Q: What surface does this antibody Fv cover on its target, a UPF0033 domain-containing protein from unclassified Desulfobacteraceae? Numbering runs sequentially along each chain.

Target: MKRLEDAEKKSDRVLDLRGWSCPWCILKAKSLLLRMSKGQILEVLSTDPEAQINFPLILKKSKDRVIKVEQHKEYFHLFLLRG

Starting Fv: VH: EVQLVQSGAEVKKPGASVKVSCKASGYTFTLYAIYWVRQAPGQGLEWIGEINTRRGSTNFNEKFKSRATLTVDTSTSTAYLELSSLRSEDTAVYYCARPGVHFYWGQGTLVTVSS VL: DIQMTQSPSSLSASVGDRVTITCKASQNIIDDLAWFQQKPGKAPKGLIYSADILESGVPSRFSGSGSGTDFTLTISSLQPEDFATYYCQQYEKFPLTFGQGTKVEIK

Modelled complex:
């Protein structure tokens, strides 16, 4: 069994949004981001191919931003920095 | 400024169909779903369904699934609700809305179904 | 389907009163809950998303709380413009569902 936090320590929190798309994915992600400290990283799991486009565009009016995207076979990870 | 502007009021007879439009402006239309809600006189809000504006995929309240059709025209940034086989209990104000960290709502379209 | 039940169905209150409205989900919705205000003849207006996050421009006298199945909207000091009907809506699962509404009236 692989534990994300133990293996890489790339993020402070993980949110699984597989099966969700915008705008609902944004509402769910913003809720968690607002509860995090500045400089913490939220890792989002997504199956929405447009999430890589939608998250940066919607977040650009805030201090939060997408800092990294990792592609996996069936889904990908977005890393969101709490600004 | 984000706006959703709906088509005007409709009067229909039982058995007819109605098509309500919802024209969006002030944002990138394909980044957000549009959902539809109705409100019968003196009653609460009832969710009808939503449409993914980029892909055209939909989710429905099962109550409406057999009679409701949601479509979009991305070239005009317009969403449509069509409701067929109208009955008197379909008399309501129909709203479109764009969910998000700020919800935007159309002004509503009164559909009256009377014999 | 997730059923949303609001309490009370209506209430009467005076300007300056603290008003509390509850919304109960038939199953766990985490914090995937929005609150709306609607005045007669008008479209609904968003107030709160994710149970406790105010939309921009919403007065700070409005607050939300709760998680799981039990949620609360609070108006700390009721103003004349706050007399309206309030709805909760869950977005944890499709189909999306509304509470039946709570009408806040002047006493």
């Amino acid at each position: 069994m692989k534990r994300l936090e133990d293996a890489e320590k790339k993020s402070d929190r993980v949110l699984d949004l597989r099966g969700w798309s915008c705008p609902w994915c944004i509402l769910k992600a913003k809720s968690l981001l607002l509860r995090m400290s500045k400089g913490q990283i939220l890792e989002v799991l997504s199956t929405d191919p447009e999430a890589q486009i939608n998250f940066p565009l919607i977040l650009k009016k805030s201090k939060d931003r997408v800092i990294k995207v990792e592609q996996h076979k069936e889904y990908f990870h977005l890393f969101l920095l709490r600004g | 400024e984000v706006q959703l502007v709906q088509s005007g009021a409709e009067v229909k007879k039982p058995g007819a169909s109605v098509k309500v439009s919802c024209k969006a402006s002030g944002y990138t239309f394909t980044l957000y779903a549009i959902y539809w809600v109705r409100q019968a006189p003196g009653q609460g809000l009832e969710w009808i369904g939503e449409i993914n504006t980029r892909r055209g995929s939909t989710n429905f309240n099962e109550k409406f699934k057999s009679r409701a059709t949601l479509t979009v025209d991305t070239s005009t940034s317009t969403a449509y609700l069509e409701l067929s086989s109208l009955r008197s209990e379909d008399t309501a104000v129909y709203y479109c809305a764009r969910p998000g960290v700020h919800f935007y709502w159309g002004q509503g379209t009164l559909v009256t179904v009377s014999s | 389907d997730i059923q949303m039940t609001q309490s009370p169905s209506s209430l009467s209150a005076s300007v300056g009163d603290r008003v509390t409205i509850t919304c109960k989900a038939s199953q766990n919705i985490i914090d995937d809950l929005a609150w709306f205000q609607q005045k007669p003849g008008k479209a609904p207006k968003g107030l709160i998303y994710s149970a406790d996050i105010l939309e921009s421009g919403v007065p700070s006298r409005f607050s939300g709380s709760g998680s799981g199945t039990d949620f609360t909207l609070t108006i700390s000091s009721l103003q004349p413009e706050d007399f309206a009907t309030y709805y909760c809506q869950q977005y944890e699962k499709f189909p999306l569902t509304f509470g039946q509404g709570t009408k806040v009236e002047i006493k």

A: It covers a loop containing Trp20, Ser21 and Cys22, the following helix from Pro23 to Arg35, and a helical patch around Glu50 and Asn54. All structures and outcomes here are computed predictions, untested by experiment.

Q: In CDR-L3, light Glu92 forms a salt bridge with target Lys28. What does light p.Glu92Leu do?

A: It is predicted to weaken binding, and the complex has no reliable placement. Leucine cannot pair with lysine's charge, which may explain the loss.

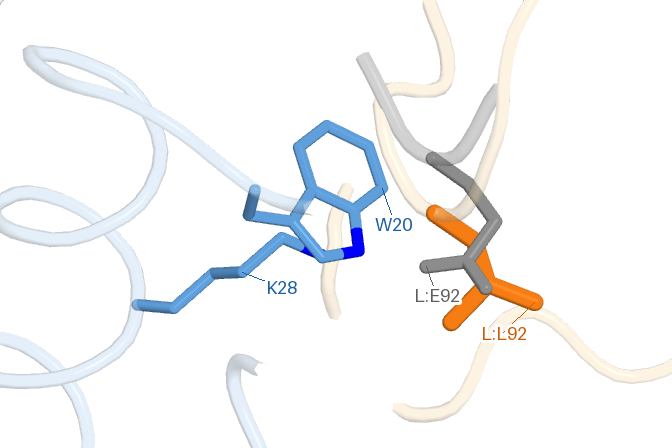
Light p.Glu92Leu near target Trp20 and Lys28, with the old side chain gray, the new one orange and target residues blue. Only one of the repeated predictions is pictured each time, with dashes for its possible hydrogen bonds; the text goes by what most predictions agree on, which may be fewer bonds.

Q: Light Ser50 in CDR-L2 rests against target Ser31. How does light p.Ser50Phe fare?

A: The modelled interaction gets weaker, and the binding arrangement is again uncertain. A ring may be too bulky this close to the helix.

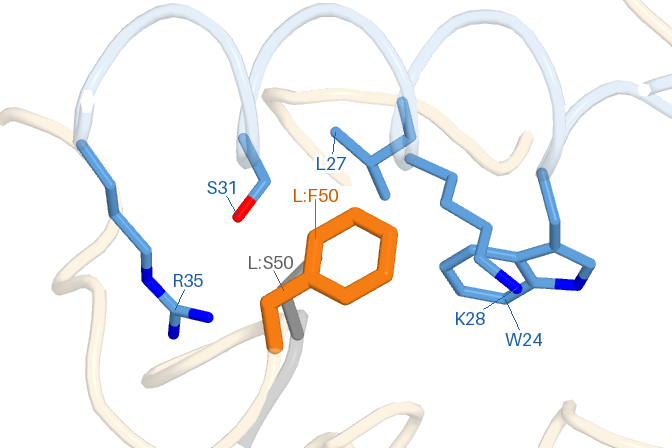
Light p.Ser50Phe with target Leu27, Ser31 and Arg35.

Q: Next is light p.Asp32Tyr + p.Phe94Tyr. Asp32 in CDR-L1 packs and forms a salt bridge with target Lys28, while Phe94 in CDR-L3 lies against target Trp20.

A: This is a predicted gain, and the variant becomes the parent sequence. The tyrosines keep those packing partners, without the salt bridge. Hydrogen bonds appear from heavy Asn52 to target Ser21, from the heavy Leu31 backbone to target Asn54, and between the backbones of heavy Ala33 and target Cys22. Heavy-chain packing against target Leu27, Leu57 and Ile58 is lost. The whole Fv seems to settle differently, though neither swap can be credited alone.

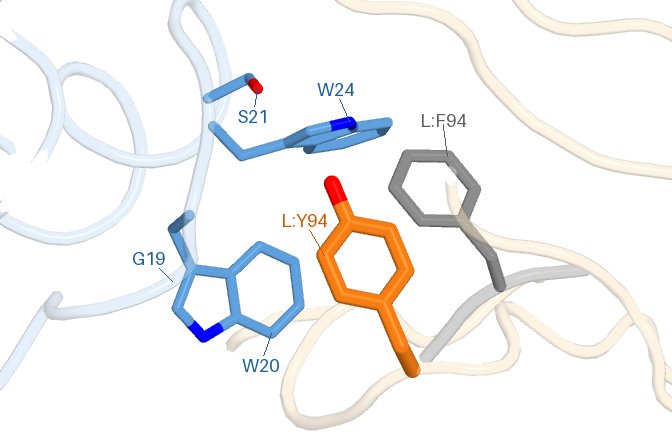
Light p.Phe94Tyr with target Trp20, Ser21 and Trp24.

Q: What about heavy p.Tyr32Val + p.Arg54Lys? Tyr32 in CDR-H1 touches target Pro23, and Arg54 in CDR-H2 packs and forms a salt bridge with target Glu50.

A: The variant is predicted to bind more tightly, so both swaps carry forward. Val32 still meets Pro23, Lys54 lies against target Glu50 without the salt bridge, and heavy Leu31 now reaches target Ile53. Smaller side chains may let these loops fit more snugly, but their separate effects are unknown.

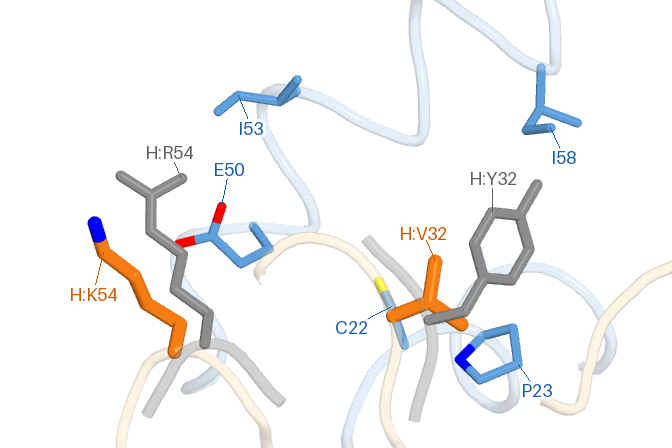
Heavy p.Tyr32Val + p.Arg54Lys with target Pro23, Glu50 and Ile53.

Q: Heavy Asn52 in CDR-H2 sits against target Ser21 and hydrogen-bonds to it. What happens with heavy p.Asn52Ser?

A: Predicted binding weakens. Ser52 only grazes Ser21, probably because it is too short to make the same hydrogen bond.

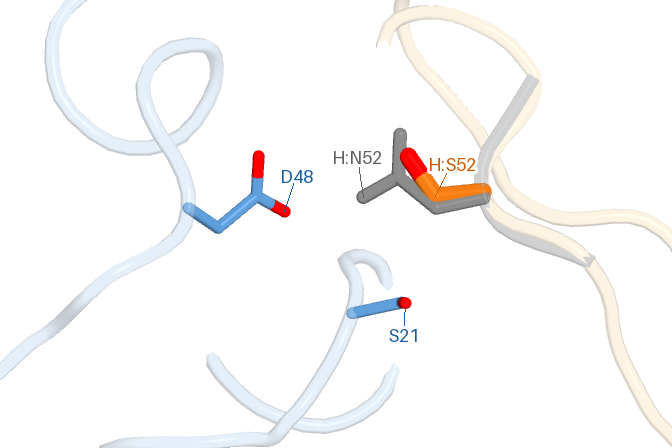
Heavy p.Asn52Ser with target Ser21 and Asp48.

Q: Consider light p.Tyr91Leu + p.Leu96Met, both in CDR-L3. Tyr91 covers target Trp24, Leu27 and Lys28, with a backbone hydrogen bond to Lys28. Leu96 touches target Trp20 and Trp24.

A: The predicted loss is large. Met96 keeps both tryptophans, but Leu91 retains only Trp24 and the backbone bond. Heavy Asn52 loses target Ser21 and heavy Phe103 loses Trp24, although heavy Lys54 gains a salt bridge. The broad tyrosine ring plausibly covers the helix better than leucine, but methionine may share the blame.

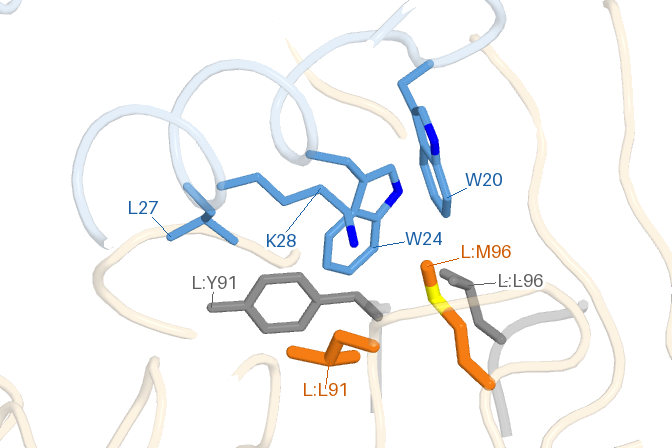
Light p.Tyr91Leu + p.Leu96Met with target Trp20, Trp24, Leu27 and Lys28.

Q: Light Tyr32 lies against target Lys28, and light Tyr94 against target Trp20. How does light p.Tyr32Leu + p.Tyr94Phe compare?

A: The modelled interaction gets much weaker, with no dependable arrangement to inspect. A flat ring may suit the long lysine side chain better than leucine does, or the hydroxyl at light 94 may matter.

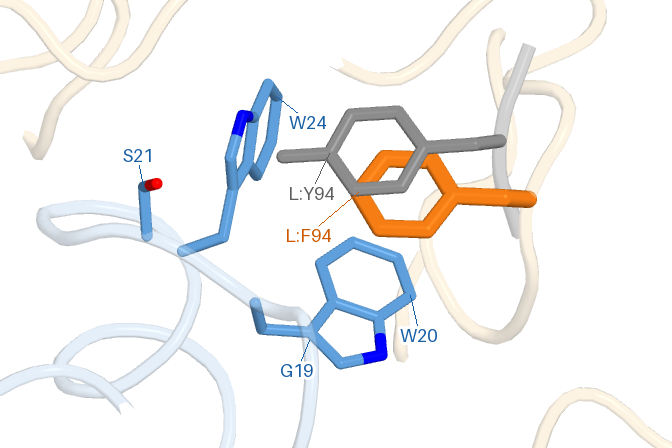
Light p.Tyr94Phe with target Gly19, Trp20 and Trp24.

Q: And light p.Tyr94Phe + p.Leu96Tyr? Both original residues touch target Trp20, and Leu96 also meets target Trp24.

A: This pair is predicted to weaken binding sharply, and the Fv's position is uncertain. Tyrosine at light 96 could crowd the tryptophans. However, Phe94 is shared with the previous variant, so it may contribute to both losses.

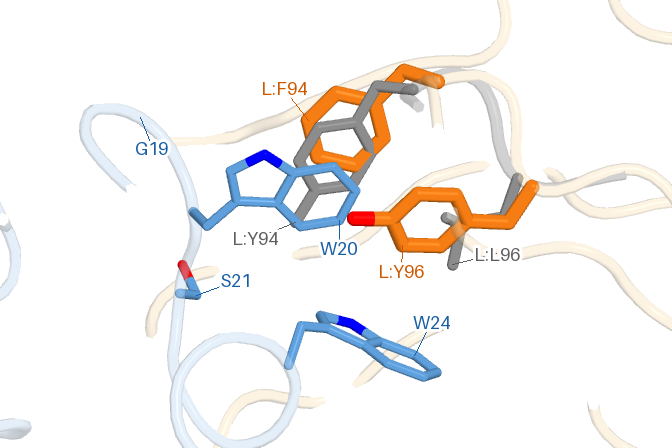
Light p.Tyr94Phe + p.Leu96Tyr, overlaid on the parent's pose, with target Trp20 and Trp24.

Q: In CDR-H1, heavy Leu31 touches target Glu50 and Ile53, and its backbone bonds to target Asn54. Heavy Tyr35 meets target Trp24. What comes of heavy p.Leu31Tyr + p.Tyr35Phe?

A: The variant is predicted to bind more weakly. Both new residues keep the same partners, so the contacts do not explain why.

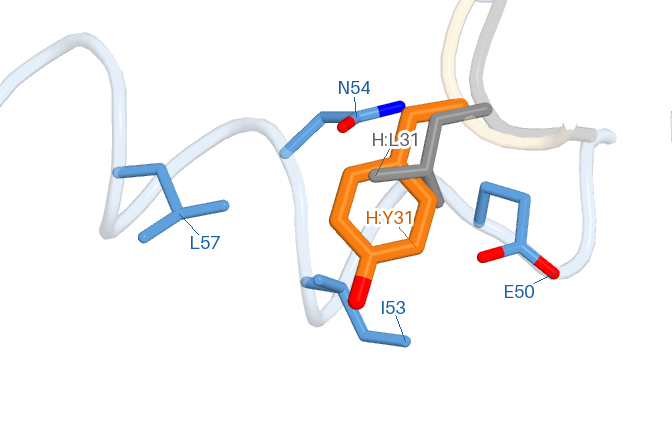
Heavy p.Leu31Tyr with target Glu50, Ile53 and Asn54.

Q: Heavy Arg55 in CDR-H2 just brushes target Thr47 and Pro49, while light Leu96 sits against target Trp20 and Trp24. What does heavy p.Arg55Gly + light p.Leu96Glu do?

A: It brings a large predicted loss, and no trustworthy complex emerges. Burying a charge beside the tryptophans is probably costly, though glycine could also loosen the heavy-chain loop.

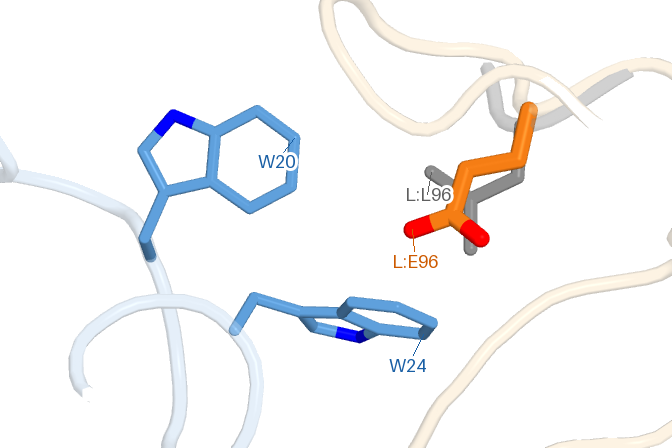
Light p.Leu96Glu, overlaid on the parent's pose, with target Trp20 and Trp24.

Q: Next is heavy p.Arg55Ser + p.Pro99Leu. Arg55 has those same faint contacts, and Pro99 in CDR-H3 nestles against target Pro23 and Trp24.

A: Modelled binding becomes far weaker. Ser55 has no lasting contact, while Leu99 keeps the proline's partners. Heavy Phe103 loses Trp24, although heavy Leu31 gains packing with target Asn54 and heavy Asn52 bonds to target Asp48. Proline's rigidity may hold CDR-H3 in shape, but arginine is removed in both of these variants and could matter too.

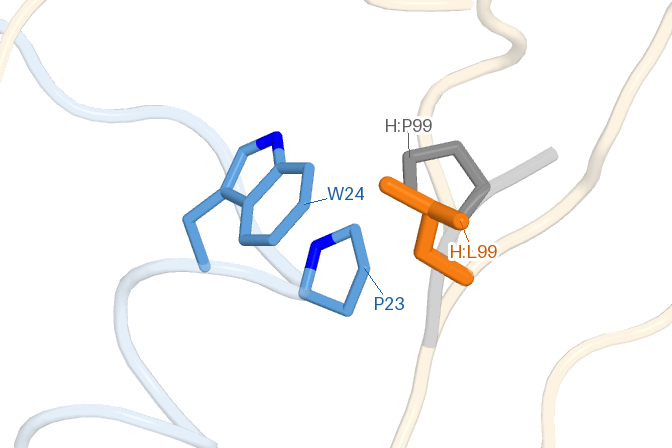
Heavy p.Pro99Leu with target Pro23 and Trp24.

Q: The binder's own Glu50, in CDR-H2, hydrogen-bonds to target Trp24. How does heavy p.Glu50Trp fare?

A: It is predicted to weaken binding greatly. Trp50 lies against target Ser21 instead, and the hydrogen bond is gone. Heavy Asn52 stops packing with Ser21 and heavy Leu31 leaves target Glu50, while light Tyr32 picks up target Ser31. Glutamate can accept a bond from the indole NH of Trp24, whereas tryptophan cannot replace that and probably crowds its neighbors.

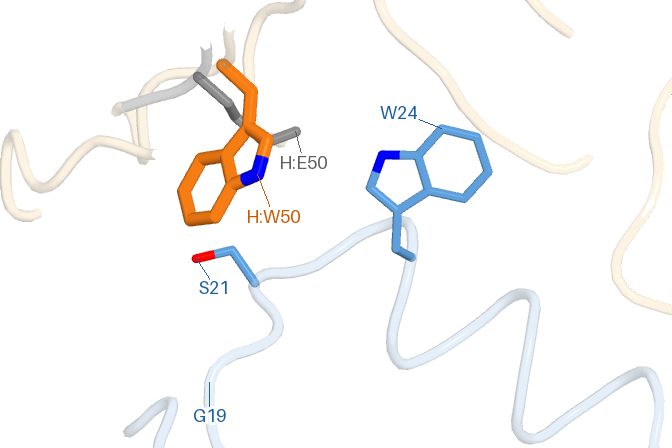
Heavy p.Glu50Trp with target Gly19, Ser21 and Trp24.

Q: Light Tyr94 rests on target Trp20. What about light p.Tyr94Trp alone?

A: The result is a predicted loss. Trp94 touches both Trp20 and Trp24, and heavy Glu50 gains packing with Trp24, so lost contacts are not the explanation. Tyrosine's size or hydroxyl may simply fit this spot better.

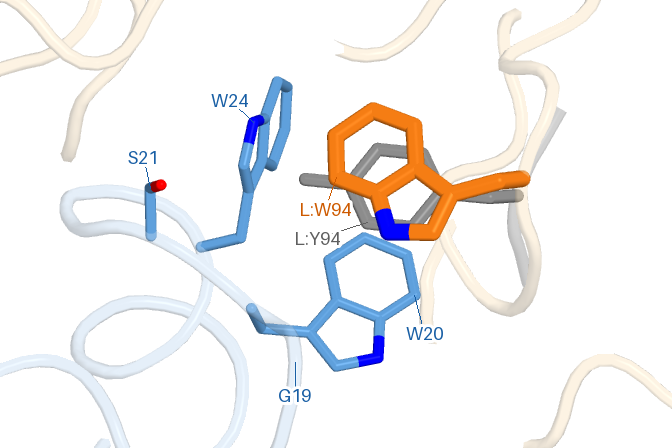
Light p.Tyr94Trp with target Trp20, Ser21 and Trp24.

Q: The backbone of heavy Ala33 in CDR-H1 hydrogen-bonds to that of target Cys22. What does heavy p.Ala33Val do?

A: It is predicted to strengthen binding and joins the parent sequence. The backbone bond remains, and heavy Asn52 loses its packing with target Ser21 but keeps its hydrogen bond. No new contact explains the gain. Branched valine might steady the backbone in a suitable shape.

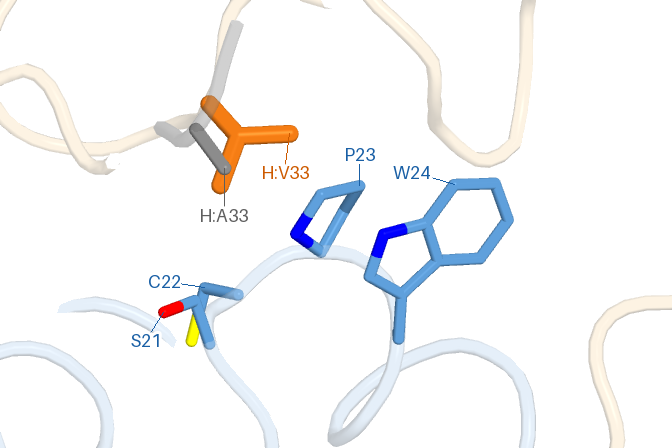
Heavy p.Ala33Val with target Cys22, Pro23 and Trp24.

Q: Light Tyr49, in the framework, touches target Leu27, and light Ser50 now only skims target Leu27, Ser31 and Arg35. What happens with light p.Tyr49Trp + p.Ser50Leu?

A: The modelled interaction gets considerably weaker. Trp49 reaches target Leu27 and Lys30, and Leu50 presses against Ser31, but light Tyr91 loses its packing with target Lys28. Added bulk may push the light chain out of position, consistent with the earlier phenylalanine at light 50, though either swap could be responsible.

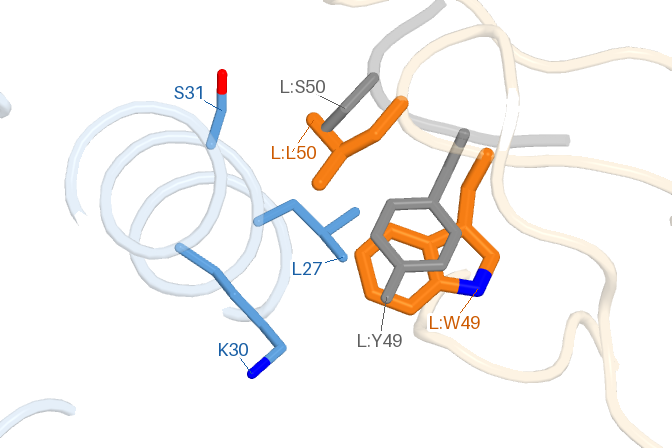
Light p.Tyr49Trp + p.Ser50Leu with target Leu27, Lys30 and Ser31.

Q: Which design is best overall?

A: It carries heavy p.Tyr32Val + p.Ala33Val + p.Arg54Lys and light p.Asp32Tyr + p.Phe94Tyr. It is predicted to bind far more tightly than the starting Fv, with a confidently modelled interface.

Final Fv: VH: EVQLVQSGAEVKKPGASVKVSCKASGYTFTLVVIYWVRQAPGQGLEWIGEINTKRGSTNFNEKFKSRATLTVDTSTSTAYLELSSLRSEDTAVYYCARPGVHFYWGQGTLVTVSS VL: DIQMTQSPSSLSASVGDRVTITCKASQNIIDYLAWFQQKPGKAPKGLIYSADILESGVPSRFSGSGSGTDFTLTISSLQPEDFATYYCQQYEKYPLTFGQGTKVEIK

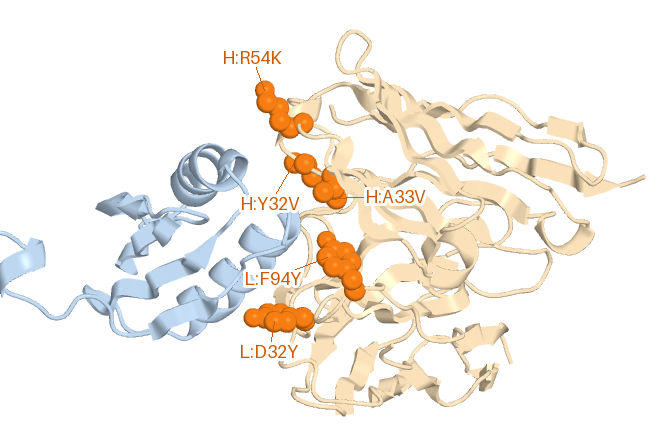
The whole final complex, with the target pale blue, the binder pale orange and side chains that differ from the start as orange spheres.

Q: What does this target want from a binder?

A: The predictions favor enclosing target Trp24 with heavy Tyr35, Pro99 and Phe103 and light Tyr91 and Leu96, with heavy Glu50 as its hydrogen-bond partner. Along the target's loop, they favor tyrosine at light 94 against Trp20, asparagine at heavy 52 reaching Ser21, and compact valines at heavy 32 and 33 beside Pro23 and Cys22.

Target Lys28 is best served by tyrosines at light 32 and 91, with glutamate kept at light 92. Light Asp31 pairs with target Ser31 and Arg35. On the other side, heavy Leu31 and Lys54 lie against target Glu50, and heavy Arg55 ends up in a salt bridge with target Asp48.

The predictions disfavor bulk at light 50, tryptophan at heavy 50 or light 94, and shortening heavy 52. With less certainty, because those swaps come in pairs, they also disfavor replacing light Tyr91, light Leu96, heavy Arg55 or heavy Pro99. Extra contacts alone do not ensure a predicted gain.